# Designing a minibinder against a Pasteurella Immunity 22 family protein

Target, an Immunity 22 family protein from Pasteurella: MNNNVVCVWIGYFSSEEELYDNYLSFNYESEEVSRLCKDTGLDYYDEDFIESWWCETLEINNLLNNKDYLFDSKYFFDELIAKLKELDLSQYNSISFLFGTQDQNENLFAYQGMTMKNAPIQFVFKKKYVK

Starting minibinder: SDELVELARQFIEEMEKPLDEENFWEAQEKKRERIKAIIDEFAEKVEENPDSSNPELREKFEKLRNAPGDFFGSLFLRNLKRILEKQ

Modelled complex:
Amino acid sequence: MNNNVVCVWIGYFSSEEELYDNYLSFNYESEEVSRLCKDTGLDYYDEDFIESWWCETLEINNLLNNKDYLFDSKYFFDELIAKLKELDLSQYNSISFLFGTQDQNENLFAYQGMTMKNAPIQFVFKKKYVK
Amino acid sequence: SDELVELARQFIEEMEKPLDEENFWEAQEKKRERIKAIIDEFAEKVEENPDSSNPELREKFEKLRNAPGDFFGSLFLRNLKRILEKQ
Repeated sequence: MNNNVVCVWIGYFSSEEELYDNYLSFNYESEEVSRLCKDTGLDYYDEDFIESWWCETLEINNLLNNKDYLFDSKYFFDELIAKLKELDLSQYNSISFLFGTQDQNENLFAYQGMTMKNAPIQFVFKKKYVK
Repeated sequence: SDELVELARQFIEEMEKPLDEENFWEAQEKKRERIKAIIDEFAEKVEENPDSSNPELREKFEKLRNAPGDFFGSLFLRNLKRILEKQ
């Protein structure tokens, strides 16, 4: 029985490249952690386990149209939508999901949702689930 | 090695293929089966020729076989495409 986790942030990025290449990706040549790590205090994650959607405007209906493409969505998506409805999404154009298991990333399992004051992201929620 | 690159291209093509409008749930399950078949064939080709010169592709596909919850996200696909551009 695997203990699974998903963490979700919304954010604003000027381009898909700024989000994917400059924010979410690690710089292995400089051995520098991603800017997401710096803004959240996470020590590491495997970027291959990030799902991220960059769009012109973040809207609930667009998320609902895409949920079937997101594996494991049945374990958390309704709760995520309820949380997003409490927020003003008009200033955001991206949503990012980081998946993991307790065995692979204890830091993600322990993460409490802290972000740096001036980060371009806002924490939405974390959900632990068993498949 | 040309076989491994072709399998990786097939994986990307299958991942980007739109789902059938008639029955999204059935179409999604069929897509998962085709993706799994590509991943399994990749592993078989690696076993048949362990001296293959594509270590980056092999690392990515080994991750797919061991991915938590059968998950691989948009950054995985983006990174795989970059590896293929070097071929």

Every structure and outcome here comes from computed models of the complex, not from measurement.

## Round 1

Problem: Binder Leu75, in helix 4, rests against target Tyr20, Leu24, Glu47 and Ile50. What does p.Leu75Phe do?

Solution: The prediction is about level, so the baseline stays. The larger ring reaches the same residues, while binder Gly73 and Ser74 lose backbone hydrogen bonds, perhaps cancelling any benefit.

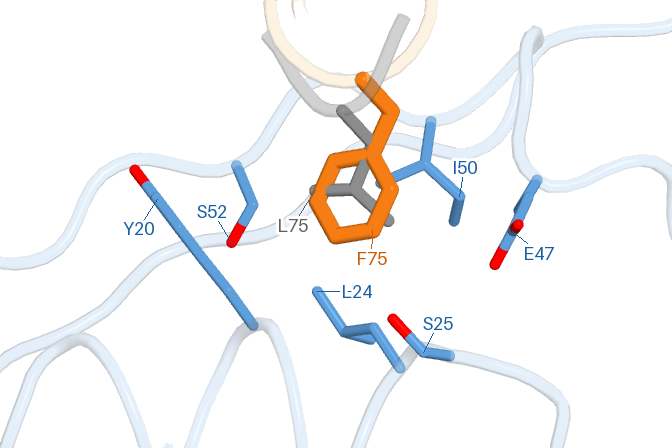
p.Leu75Phe near target Tyr20, Leu24 and Ile50, with the old side chain gray, the new one orange and target residues blue. Only one of the repeated predictions is pictured each time, with dashes for its possible hydrogen bonds; only those that persist from model to model count as bonds in the text.

## Round 2

Problem: Binder Arg82, in helix 4, forms a salt bridge with target Asp21. How does p.Arg82Ile fare?

Solution: It ranks about the same and is not kept. Isoleucine makes no lasting target contact, suggesting that this bridge is dispensable.

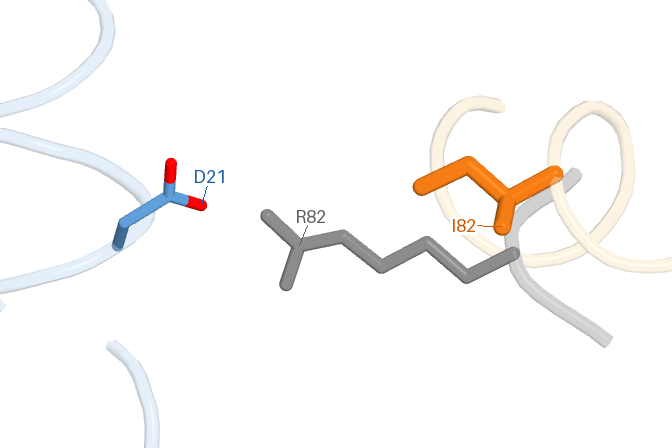
p.Arg82Ile beside target Asp21.

## Round 3

Problem: Binder loop residue Phe24 has no stable contact, Lys63 in helix 3 pairs with target Asp46 and Asp48, and Leu75 occupies the Tyr20 patch. What follows from p.Phe24His + p.Lys63Arg + p.Leu75Phe?

Solution: Predicted affinity increases, making this the baseline. His24 meets target Lys67 and Asp68, Arg63 keeps the bridges and leans against Asp48, and Phe75 adds Ser25 and a backbone bond to Ile50. Broader contact may explain the gain, but no single change can be credited.

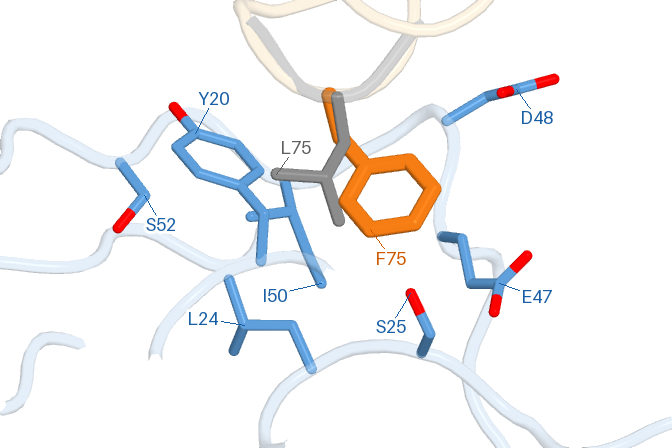
p.Leu75Phe among target Tyr20, Leu24, Ser25 and Ile50.

## Round 4

Problem: In binder helix 2, Gln28 hydrogen-bonds to target Leu70 and Ser73, while Glu29 has no steady partner. Phe75 covers the Tyr20 patch. Where does p.Gln28Phe + p.Glu29Tyr + p.Phe75Arg rank?

Solution: Far lower, with no reliable binding arrangement. Putting a charge against target Leu24 and Ile50 may be costly, as may removing glutamine's hydrogen bonds.

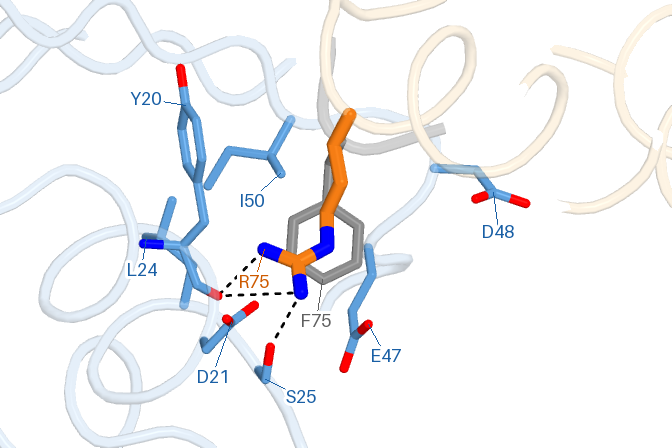
p.Phe75Arg with target Tyr20, Leu24, Glu47 and Ile50.

## Round 5

Problem: Binder His24 touches target Lys67 and Asp68, Glu48 in helix 2 lacks a partner, and Phe75 spans target Tyr20, Leu24 and Ser25. What about p.His24Phe + p.Glu48Lys + p.Phe75Leu?

Solution: The variant comes out far behind in the prediction. Phe24 keeps histidine's partners, Lys48 finds none, and Leu75 loses target Leu24 and Ser25. Leucine matched phenylalanine in round 1, so that lost packing may not be the whole explanation.

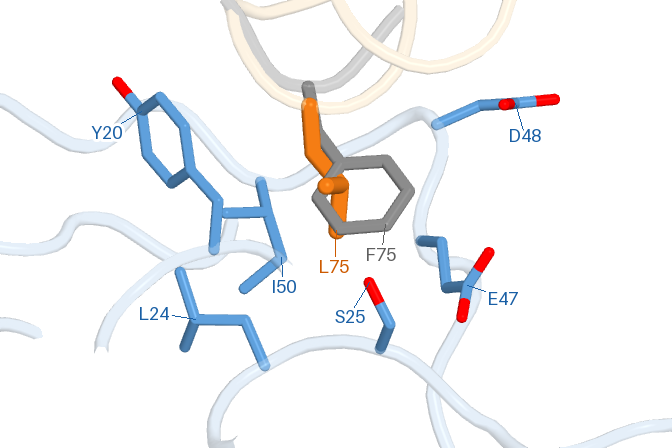
p.Phe75Leu near target Tyr20, Leu24 and Ser25.

## Round 6

Problem: Binder loop residue Pro18 touches target Tyr69. Arg32, in helix 2, contacts target Phe71 and bridges to Asp72, while Arg82 pairs with Asp21. What does p.Pro18Phe + p.Arg32Trp + p.Arg82Lys do?

Solution: Predicted affinity decreases sharply, and the binder's placement becomes uncertain. The bulky rings may crowd the interface, and tryptophan cannot replace arginine's charge.

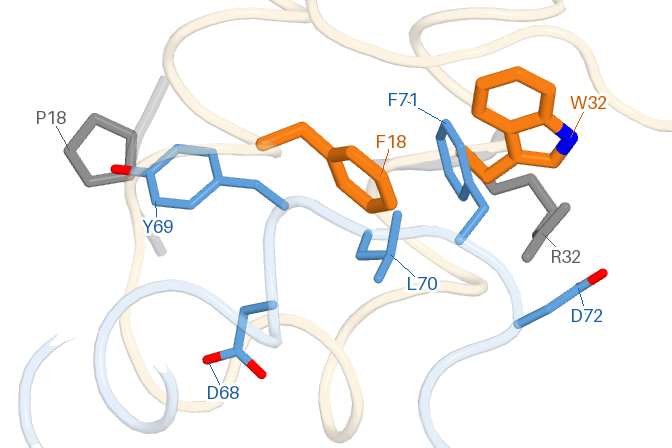
p.Arg32Trp and p.Pro18Phe, overlaid on the earlier pose, near target Tyr69, Phe71 and Asp72.

## Round 7

Problem: The binder's loop residue Phe71 lies against the target's Phe49, Leu70, Phe71 and Phe99. How does p.Phe71Leu compare?

Solution: It comes out ahead in the prediction and becomes the baseline. Leu71 keeps target Phe49 and Phe99, exchanging the others for Gly100 and Thr101. A smaller, branched hydrophobic side chain probably fits better against this strand.

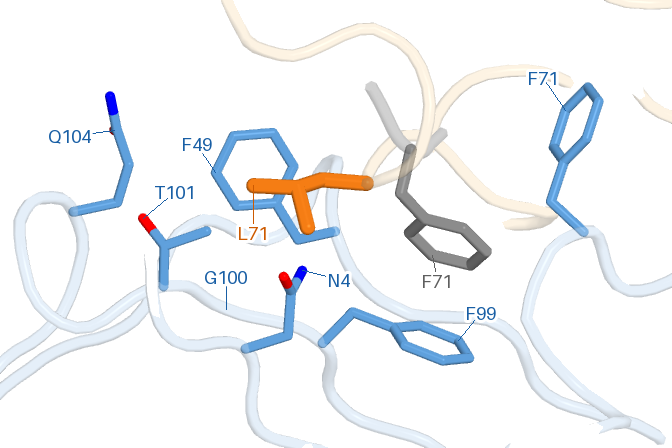
p.Phe71Leu among target Phe49, Phe99, Gly100 and Thr101.

## Round 8

Problem: Binder Glu16, in helix 1, only grazes target Tyr69. What happens with p.Glu16Leu?

Solution: The design ranks far lower and has no dependable docking position, so the baseline stands. So faint a contact does not explain the loss; glutamate may instead support the binder's own structure.

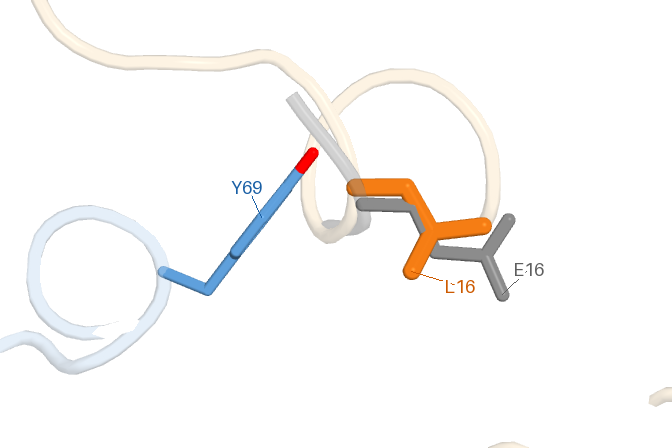
p.Glu16Leu, overlaid on the earlier pose, beside target Tyr69.

## Round 9

Problem: Binder Gln28 touches target Phe71 and bonds to its backbone, loop residue Phe72 rests on Asp48 and Phe49, and Phe75 fills the Tyr20 patch. How does p.Gln28Arg + p.Phe72His + p.Phe75Tyr fare?

Solution: It falls far behind, with no convincing complex predicted. More polar rings may weaken the hydrophobic packing, though Arg28 could also be responsible.

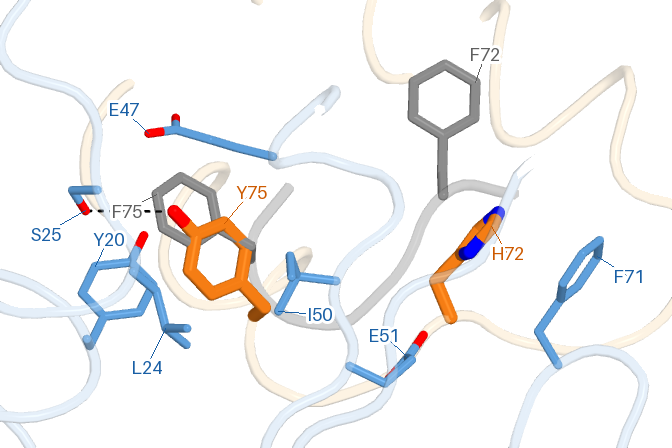
p.Phe75Tyr and p.Phe72His with target Tyr20, Leu24, Ile50 and Phe71.

## Round 10

Problem: Binder Glu16 brushes target Tyr69, while loop residues Leu19 and Gly73 make backbone bonds to Asp68 and Asp48, respectively. What comes of p.Glu16Ser + p.Leu19Met + p.Gly73Phe?

Solution: A large decrease in predicted affinity, without a trustworthy placement. Glycine's close backbone approach may leave no room for a ring, but losing Glu16 might suffice.

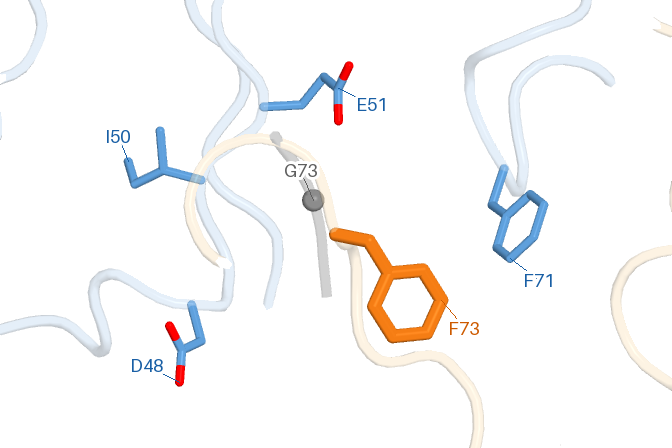
p.Gly73Phe near target Asp48, Ile50 and Glu51.

## Round 11

Problem: Binder Glu16 skims target Tyr69, Phe72 covers Asp48 and Phe49, and Phe75 sits against Leu24 and its neighbours. Where does p.Glu16Ala + p.Phe72Ser + p.Phe75Tyr land?

Solution: It ranks much lower. Ala16 still skims Tyr69, and Ser72 scarcely reaches Asp48. Tyr75 hydrogen-bonds to Ser25 and Glu47 but loses Leu24, while binder Gly73 loses its backbone bond. The new polar contacts apparently cannot offset the combined losses.

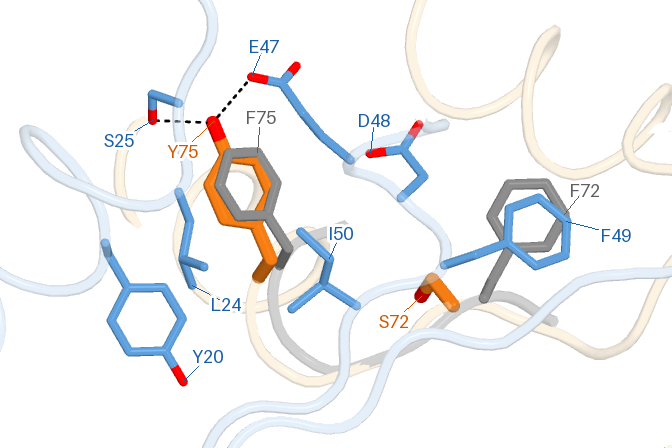
p.Phe75Tyr and p.Phe72Ser with target Ser25, Glu47, Asp48 and Phe49.

## Round 12

Problem: Binder Glu16 borders target Tyr69, Arg32 contacts target Phe71 and Asp72, and Phe75 lies in the Tyr20 patch. What is the effect of p.Glu16Asp + p.Arg32Gln + p.Phe75Trp?

Solution: Predicted affinity decreases steeply, and the docking is unresolved. A shortened acid, a lost salt bridge or an oversized ring could each contribute.

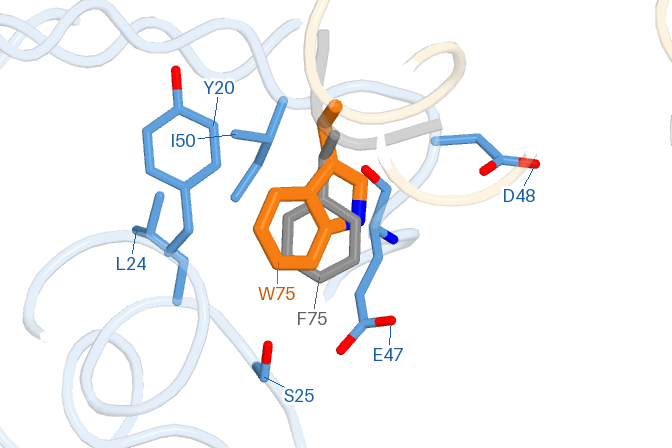
p.Phe75Trp near target Tyr20, Leu24 and Ile50.

## Round 13

Problem: Binder loop residue Asp70 pairs with target Lys131 but sits near the like-charged Asp72. In helix 4, Arg78 touches Tyr20 and, like Arg82, bridges to Asp21. What does p.Asp70Tyr + p.Arg78Lys + p.Arg82Lys bring?

Solution: The variant ranks far lower, with no credible binding mode. Tyrosine cannot keep the Lys131 salt bridge, and lysine may cover Tyr20 less well than arginine's flat tip.

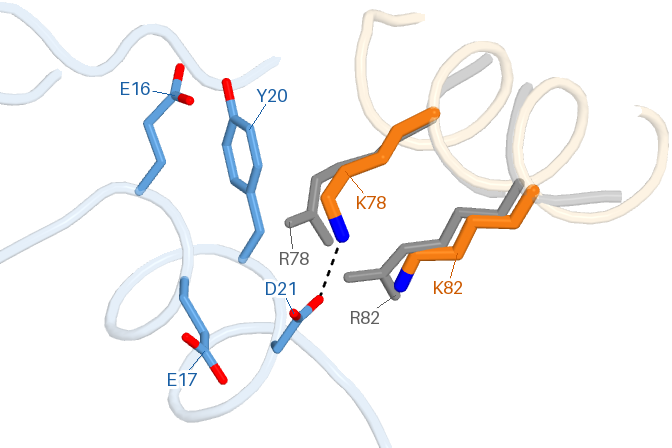
p.Arg78Lys and p.Arg82Lys near target Tyr20 and Asp21.

## Round 14

Problem: Binder Leu19 touches and backbone-bonds to target Asp68, loop residue Gly69 has no lasting contact, and Arg82 pairs with Asp21. How does p.Leu19Ala + p.Gly69Ala + p.Arg82Lys compare?

Solution: It ranks higher and becomes the baseline. Ala19 still touches Asp68, without the bond, and Lys82 keeps the bridge. Binder Ala67 and Leu71 gain target Gln104, while Leu71 leaves Phe99 and Gly100. Ala69 makes no steady contact but might stiffen the loop; its contribution is not isolated.

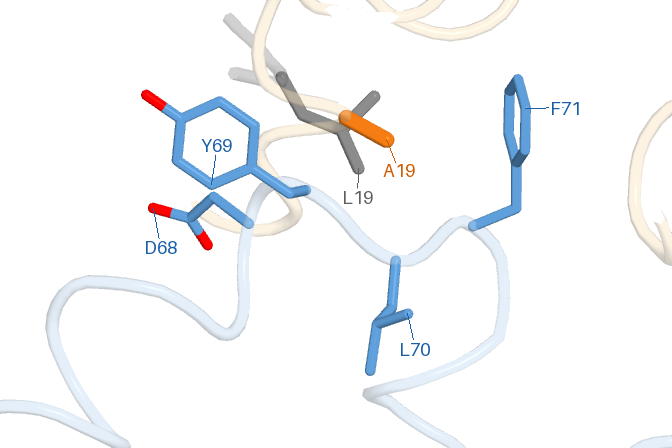
p.Leu19Ala beside target Asp68 and Tyr69.

## Round 15

Problem: Binder Ala19 touches target Asp68, Arg63 bridges to Asp46 and Asp48, and Lys82 pairs with Asp21. What about p.Ala19Leu + p.Arg63Lys + p.Lys82Arg?

Solution: Predicted affinity is essentially unchanged, and the baseline stays. Leu19 regains its backbone bond and the salt bridges persist, suggesting that either positive residue serves at 63 and 82.

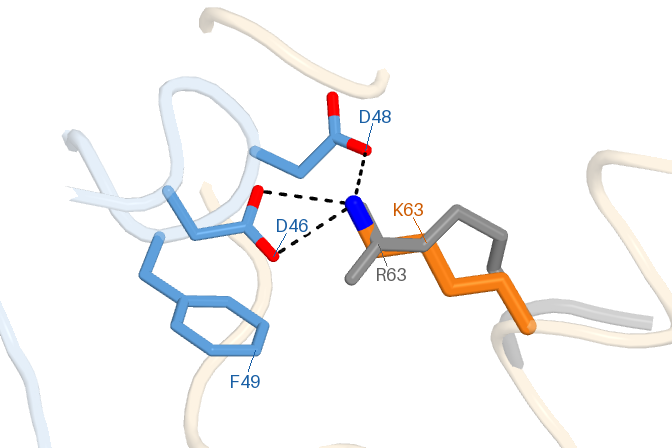
p.Arg63Lys with target Asp46 and Asp48.

## Round 16

Problem: Binder Arg63 pairs with target Asp46 and Asp48, Phe75 occupies the Tyr20 patch, and Phe76 in helix 4 rests against Asp48. How does p.Arg63Tyr + p.Phe75Tyr + p.Phe76Arg fare?

Solution: It comes out far behind in the prediction, without a settled placement. Removing the charge at 63 and making helix 4's hydrophobic face more polar are both plausible causes.

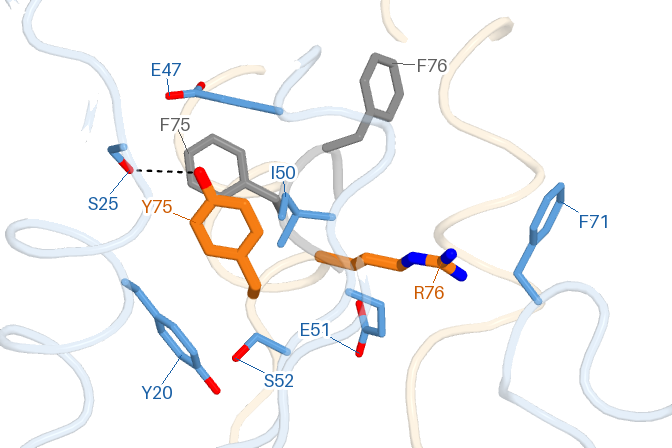
p.Phe75Tyr and p.Phe76Arg with target Tyr20, Glu47 and Ile50.

## Round 17

Problem: Binder Phe72 lies against target Asp48 and Phe49. What does p.Phe72Tyr do?

Solution: Predicted affinity decreases, so the change is dropped. Tyr72 touches the same residues, so contacts alone do not explain the loss. Its hydroxyl may be partly buried without a partner.

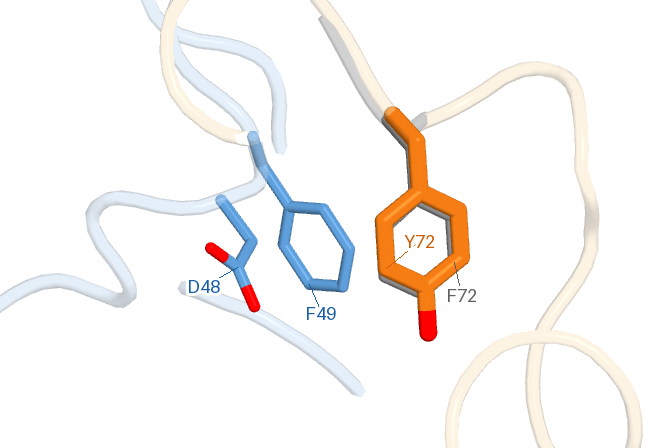
p.Phe72Tyr beside target Asp48 and Phe49.

## What this target wants

The best design comes from round 14 and carries p.Leu19Ala + p.Phe24His + p.Lys63Arg + p.Gly69Ala + p.Phe71Leu + p.Leu75Phe + p.Arg82Lys. It ranks far higher than the start, with a confidently predicted interface.

Final sequence: SDELVELARQFIEEMEKPADEENHWEAQEKKRERIKAIIDEFAEKVEENPDSSNPELREKFERLRNAPADLFGSFFLRNLKKILEKQ

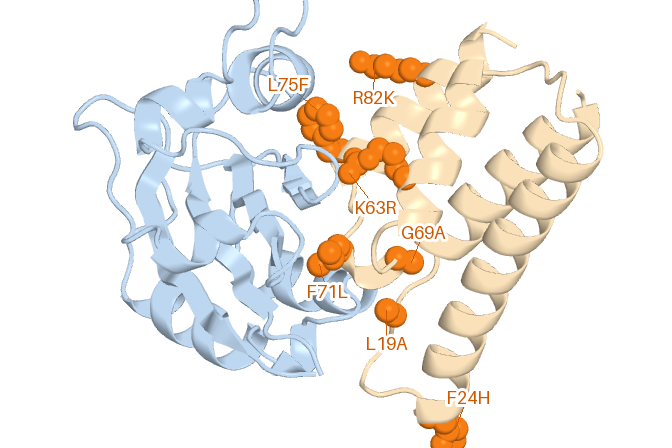
The final complex, with the target pale blue, the binder pale orange and side chains that differ from the start as orange spheres.

The predictions favor a hydrophobic centre on the binder: leucine at 71 against target Phe49, phenylalanine at 72 and 76 by Asp48, and phenylalanine at 75 against Tyr20, Leu24 and Ile50, where leucine also served initially. Binder Gly73 and Ser74 supply backbone bonds to target Asp48 and Ile50, while helices 1 and 2 cradle target Phe71.

Around this centre, the favored designs match charges: arginine or lysine at 63 for target Asp46 and Asp48, Arg78 for Asp21, and Asp70 for Lys131. Position 82 appears more forgiving.

Single changes argue against tyrosine at 72 and leucine in place of Glu16, a residue whose every replacement came in a much lower-ranked design. With less certainty, since they came in combinations, the predictions also disfavor bulk at 73, polar or oversized side chains at 75, and replacing Gln28 or Arg32.